Designing a minibinder against Ribonuclease P protein subunit p20

The target is Ribonuclease P protein subunit p20 from ticks (Ixodoidea): MEGAEAASERPATTWRPRFDPDEYQMRKRKTSKSQLPRRENDVYVNMSTNFKGQLERCRKLIDSGKTEVFVHAMGAAVGRAINLALQVESNYQGLLEIDVRTSTVGVVDDLEPLADDLEPTTQSRQTSAVHIRLFMPNAQKQE

The starting design is a 64-residue minibinder: QDYKKFFDENGEVSIERLSKYLKGVDEEIIEKGLRILKKAGPNKDNFEDMFISFIEALLEEQKQ

The predicted pose of the binder on its target:
Amino acid sequence: MEGAEAASERPATTWRPRFDPDEYQMRKRKTSKSQLPRRENDVYVNMSTNFKGQLERCRKLIDSGKTEVFVHAMGAAVGRAINLALQVESNYQGLLEIDVRTSTVGVVDDLEPLADDLEPTTQSRQTSAVHIRLFMPNAQKQE
Amino acid sequence: QDYKKFFDENGEVSIERLSKYLKGVDEEIIEKGLRILKKAGPNKDNFEDMFISFIEALLEEQKQ
């Protein structure tokens, strides 16, 4: 006879900030533009990306003859990248397949103090990255 | 704004609640997206942010 029948127990998950927002303002550390230039069929999505424009970019690439397109995102932008990929897939009625690869990346945030008696500091966290391949499985051909 | 209503007491996402909230979105798309999110988010601290981003992106596309 087991089970968590203890009434009034709090949920197993709780939201909590990693810093006191009354004391610090988080600034995501700017990733350098050290990432190398990407291929024409690499599409990078972030939180400021124009979604409809990226959707049209994917359509243009496929309509121009590309047999695969890669969508990349990390952190909170992962959800946008997934939605973008799913909408592109739906526009081609099963002609495209989706292959997803994920990873975990470390990021560092800068914490700017909001009070004179506090010093700048940093926090480290892990976040997810996704790389979505949209491709036509029957695109191999000689002509 | 309060996306906690889509999580049950075990912290799992309720597709039924999402489908009612996202009336214009095919449930299959919601399911596929959630599967991808679960694979992409081994860090539970970030899952809710990615989930919110996914839901907001779906809502934005309904407006366009």

The site combines a target helix, which presents Val78, Ile82, Asn83 and Leu86, with neighboring strands that carry Val100, Thr102, Ser128 and Val130. The binder meets it mainly with its third and fourth helices. All structures and outcomes here are computed, so they are plausible predictions that no experiment has checked.

Trial 1. G33L and A40G both alter helix 3, where Gly33 grazes target Ile82 and Leu86, and Ala40 rests against target Val130 while its backbone hydrogen-bonds to target Ser128. The pair brings a large predicted loss and is discarded. The model cannot place the binder reliably. Leucine may crowd the target helix, or glycine may loosen the binder's own, but the two effects cannot be separated.

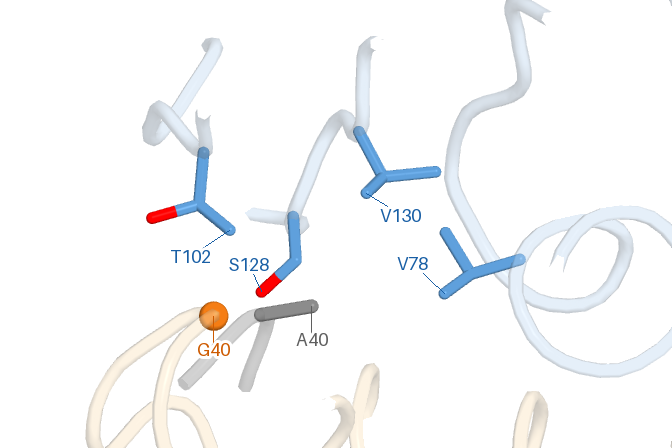
A40G, with the variant laid onto the earlier pose near target Val78, Thr102, Ser128 and Val130; the old side chain is gray, the new one orange and the target's residues blue. These views use one predicted model apiece and draw its polar contacts as dashes; some don't hold up in repeat predictions, and the text doesn't count them.

Trial 2. I29F replaces a helix 3 isoleucine that leans on target Leu86. The result is a predicted gain, making this the best design so far. Phe29 keeps Leu86 and also reaches target Asn83 and Gln87, so the broad ring probably covers more of the helix. Elsewhere, binder Lys39 and Ser53 gain hydrogen bonds to the backbone of target Val100 and Arg80, respectively, and Ser53 meets target Met47.

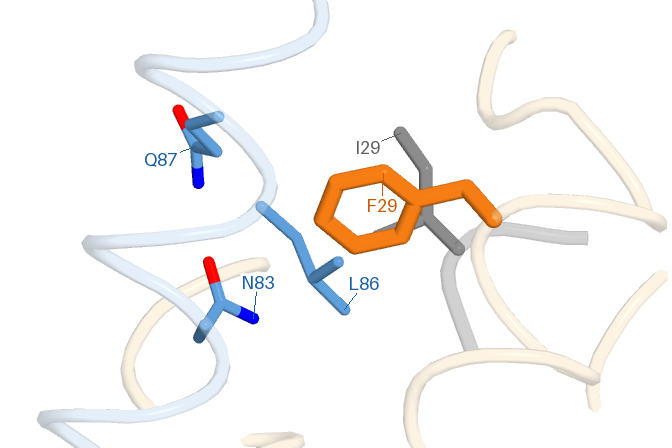
I29F beside target Asn83, Leu86 and Gln87.

Trial 3. E48K reverses the charge of a helix 4 residue that only brushes target Thr13. The prediction is essentially unchanged, and Glu48 stays. Lysine finds no lasting partner, suggesting that charge matters little here.

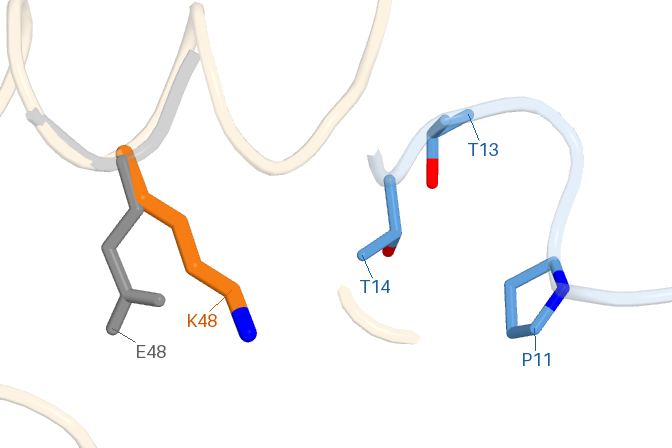
E48K near target Pro11, Thr13 and Thr14.

Trial 4. M50S shortens a helix 4 side chain lying against target Val78 and Ser128. It is computed to be unfavorable, so methionine remains. Ser50 hydrogen-bonds to the backbone of target Gly75 but gives up both earlier contacts. That bond seems a poor trade for nonpolar cover over a valine.

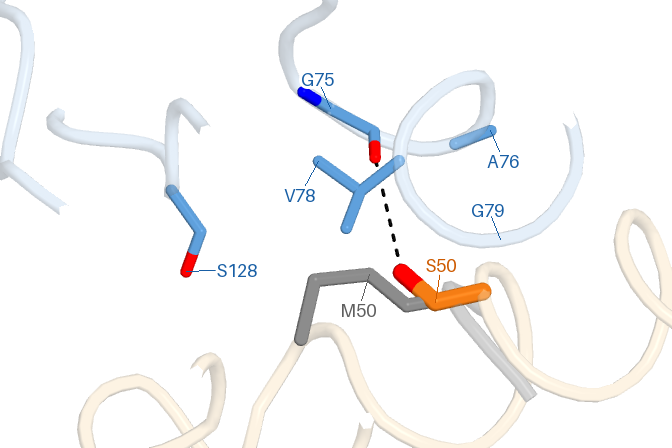
M50S with target Gly75, Val78 and Ser128.

Trial 5. G33N puts a polar side chain on the glycine that skims target Ile82 and Leu86. A large predicted loss follows, and Gly33 is retained. No dependable binding arrangement emerges. Both variants that enlarge this position fare badly, which suggests that the helices approach too closely to admit either leucine or asparagine.

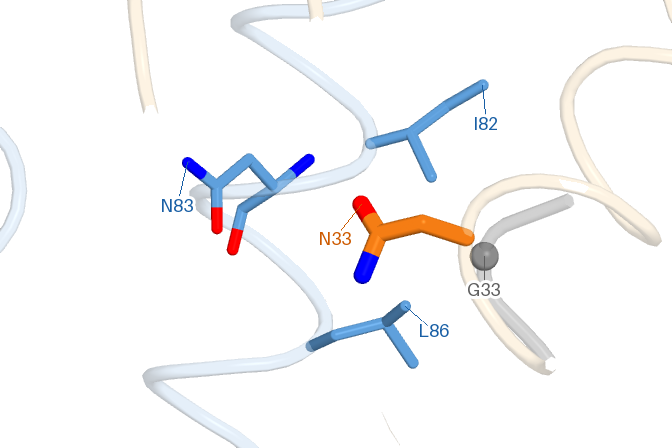
G33N near target Ile82, Asn83 and Leu86.

Trial 6. A40Y adds an aromatic ring to the helix 3 residue whose backbone bonds to target Ser128. The model predicts a loss, and alanine is kept. Tyr40 lies against target Val100, its backbone now bonds to target Thr102, and the binder moves. Despite new hydrogen bonds elsewhere, binder Ser53 loses target Met47 and Arg80, and binder Phe54 leaves target Gly79. Accommodating the ring probably pulls helix 4 out of position.

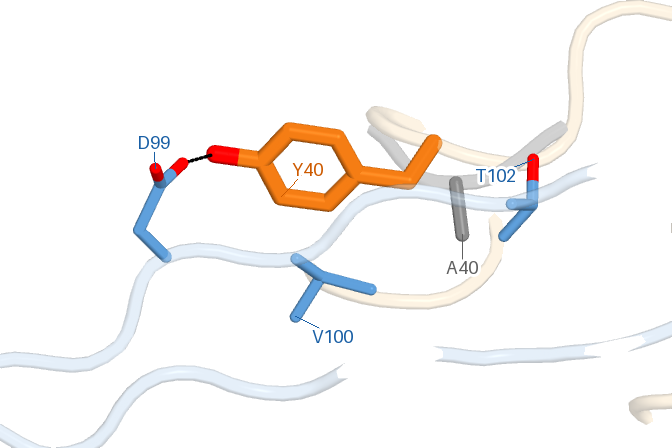
A40Y with target Asp99, Val100 and Thr102, the old binder laid onto the new pose.

Trial 7. D49F swaps a helix 4 aspartate in contact with target Thr14 for phenylalanine. This is computed to be unfavorable and is dropped. The ring settles against target Gly75, the binder repositions, and the contacts that Lys39 and Ser53 acquired in trial 2 disappear. The new contact apparently does not repay that disturbance.

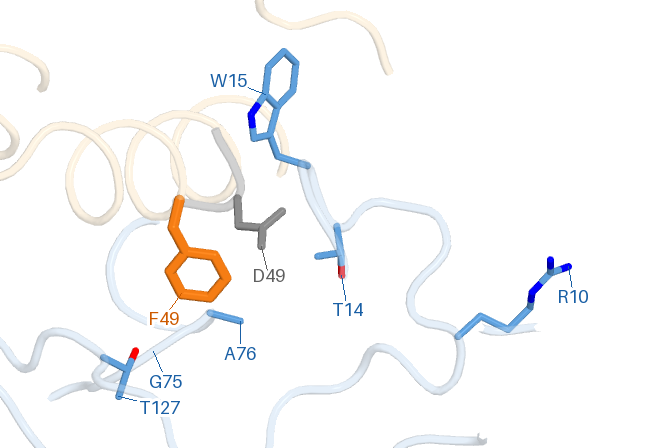
D49F near target Thr14, Trp15, Gly75 and Ala76.

Trial 8. F29K exchanges the ring spanning target Asn83, Leu86 and Gln87 for a flexible, charged chain. The outcome is a predicted loss, so Phe29 stays. Lysine reaches only Leu86, as isoleucine did, and the backbone of binder Phe54 loses a hydrogen bond to target Asn83. All three residues tried here fit the idea that broad coverage helps.

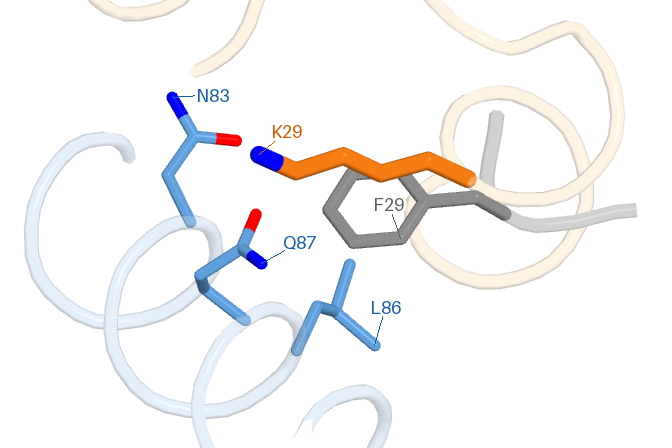
F29K beside target Asn83, Leu86 and Gln87.

Trial 9. L37D and I52H change a helix 3 leucine that sits against target Ile82 and a helix 4 isoleucine with no persistent target partner. Together they are computed to be highly unfavorable, and neither is kept. The binder's placement becomes uncertain. Burying a charge against Ile82 is a likely cause, although His52 could also contribute, perhaps through the binder's fold.

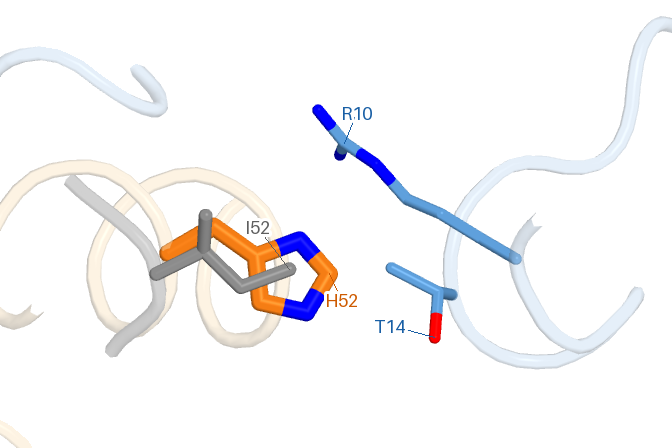
I52H near target Arg10 and Thr14, the variant laid onto the earlier pose.

Trial 10. K5E reverses a charge in helix 1, where the lysine makes no regular contact with the target. The computed outcome is neutral, and Lys5 remains. Glutamate also stays clear of the target, which probably explains the indifference.

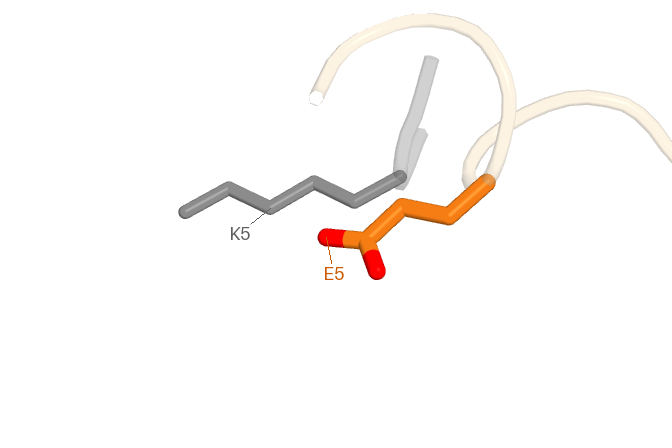
K5E, with no target residue close enough to be drawn.

Trial 11. M50N places an amide where methionine meets target Val78 and Ser128. It gives a predicted loss and is set aside. Asn50 still touches Val78 but not Ser128, and the binder shifts, separating its Ser53 from target Met47 and Arg80, and its Phe54 from target Gly79. Like serine, asparagine may be too short and polar to fill this space.

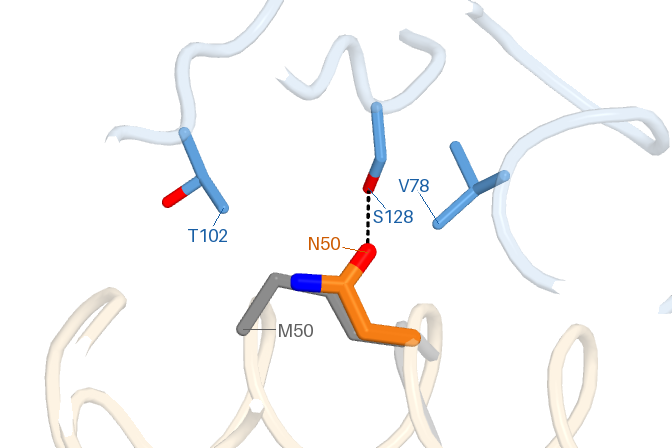
M50N with target Val78, Thr102 and Ser128, the old binder laid onto the new pose.

Trial 12. F54L and E60W both alter helix 4. Phe54 covers target Gly79, Ile82 and Asn83, with a backbone hydrogen bond to the last, while Glu60 forms a salt bridge with target Arg80. The combination is computed to be unfavorable and is not adopted. Leu54 retains only Ile82, Trp60 hardly reaches Arg80, and the binder sits differently. Either the reduced packing or the missing charge pair could be responsible.

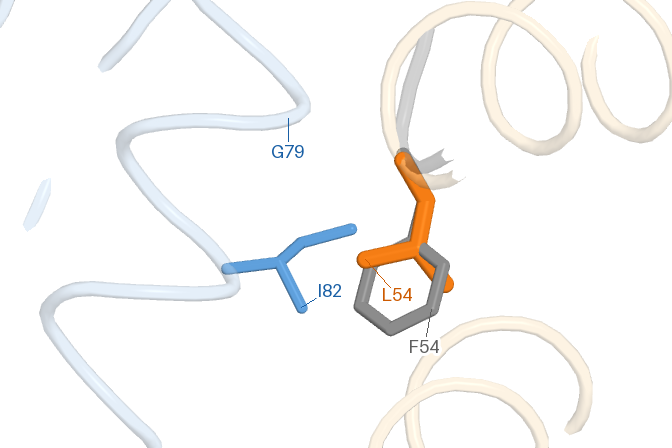
F54L with target Gly79 and Ile82, the old binder laid onto the new pose.

Trial 13. N46E and E48F change two lightly engaged helix 4 residues: Asn46 now only grazes target Gln126, Thr127 and Ser128, and Glu48 brushes target Thr13. The pair yields a predicted gain, and both enter the best design so far. Glu46 hydrogen-bonds to the backbone and side chain of Ser128, Phe48 has no stable partner, and binder Met50 adds target Gly75. Glutamate's longer reach is an appealing explanation, but neither substitution is tested alone.

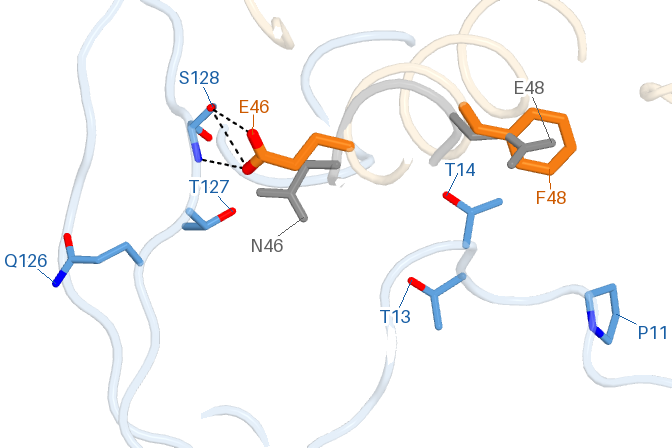
N46E and E48F with target Thr13, Gln126, Thr127 and Ser128.

Trial 14. A57S adds a hydroxyl to a helix 4 alanine nestled against target Phe51 and Asn83. It is computed to be favorable and joins the best design so far. Ser57 hydrogen-bonds to Asn83, binder Glu61 bonds to target Gln87, and binder Ala40 regains target Val130. In exchange, binder Phe29 leaves Asn83, and binder Ala40 and Phe54 lose their backbone bonds to the target. Serine probably suits the spot by offering the amide a partner with little added bulk.

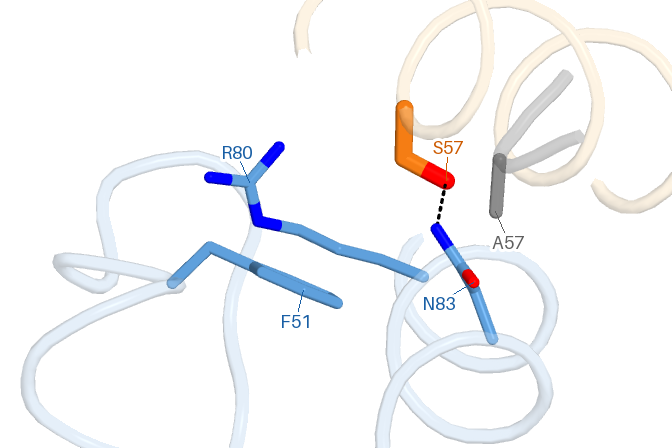
A57S with target Phe51, Arg80 and Asn83.

Trial 15. G41L changes a binder loop glycine with no lasting target contact, and D49E lengthens an aspartate that now skims target Ala76. The prediction is a large loss, and the pair is rejected. Leu41 brushes target Ser128, Glu49 rests against Ala76, and binder Ala40 loses target Val130. This trial alone cannot assign the cost to either substitution.

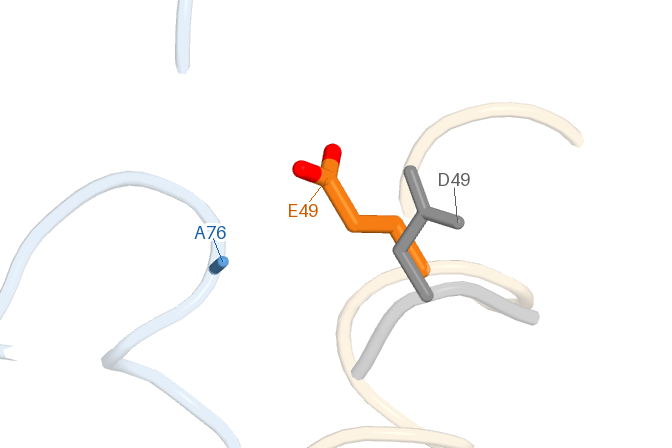
D49E beside target Ala76.

Trial 16. D49E is made alone, extending the aspartate that lightly touches target Ala76. There is no appreciable predicted change, so Asp49 stays. Glutamate again makes firmer contact with Ala76, evidently to little benefit. Unlike phenylalanine, this conservative replacement is tolerated.

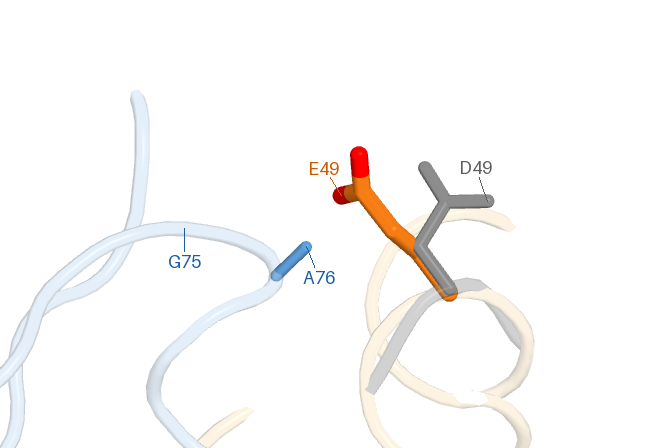
D49E near target Gly75 and Ala76.

Trial 17. G41L is made alone, at the loop glycine that lacks a regular target partner. A predicted loss results, and glycine is kept. Leu41 only grazes target Ser128. Binder Pro42 and Glu46 gain contacts with target Ser128 and Thr127, respectively, but binder Lys39 loses its packing against target Val100, and Ala40 leaves target Val130. Glycine may permit a turn that seats the end of helix 3. Leucine thus probably explains part of trial 15, though the contacts do not show why the pair fares worse.

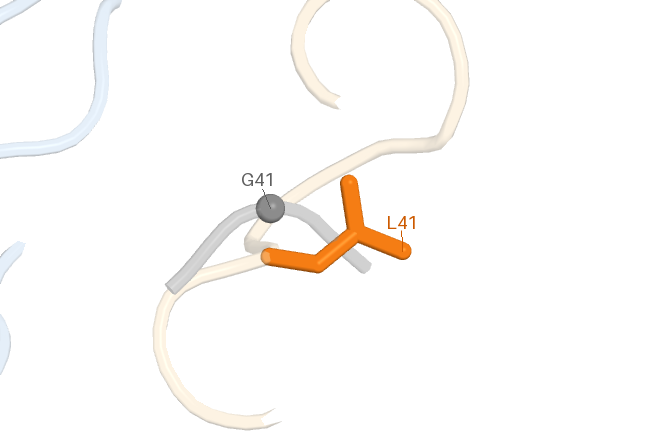
G41L, with no target residue close enough to be drawn.

Trial 18. E12D shortens an acidic binder loop residue that does not consistently touch the target. The prediction stays about level, and Glu12 is retained. Aspartate keeps the charge and likewise finds no partner.

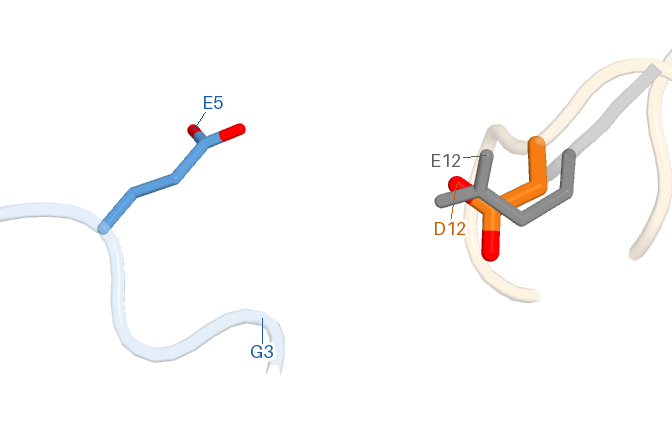
E12D near target Gly3 and Glu5.

The best design overall comes from trial 14 and carries I29F, N46E, E48F and A57S: QDYKKFFDENGEVSIERLSKYLKGVDEEFIEKGLRILKKAGPNKDEFFDMFISFIESLLEEQKQ

It shows a large predicted gain over the start, and the model is confident in its interface.

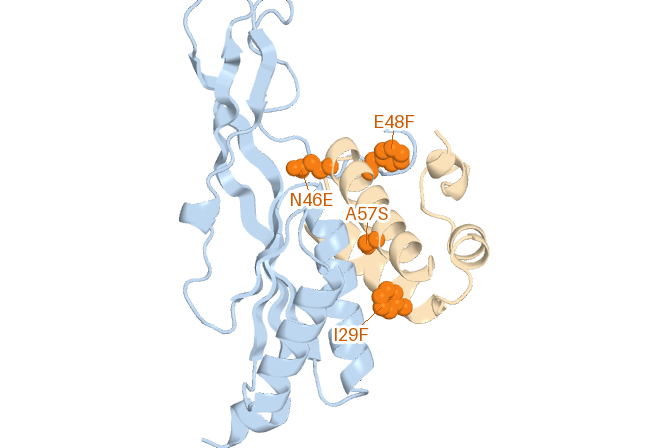
The final complex, with the target pale blue, the binder pale orange and the side chains that differ from the start as orange spheres.

The predictions favor a nonpolar center fitted closely to the target helix. On the binder, that means an aromatic ring at position 29 over target Leu86 and Gln87, and a long nonpolar side chain at 50 over target Val78. Binder Ile36, Leu37 and Phe54 gather around target Ile82, although none is tested alone. Small residues are favored at the tight spots and the turn: glycine at binder positions 33 and 41, and alanine at 40.

Around this center, the predictions favor well-placed polar partners. A small hydroxyl at binder position 57 serves target Asn83, and glutamate at 46, introduced together with Phe48, serves target Ser128. Binder Lys39 and Ser53 bond to the target backbone and binder Glu61 to target Gln87, while binder Lys32 and Glu60 form salt bridges with target Glu89 and Arg80, respectively.

The predictions argue against bulk at binder positions 33, 40 and 41, a ring at 49, lysine at 29, short polar residues at 50 and, less certainly, a charge at 37. An added contact tends not to help when it unseats the rest of the interface.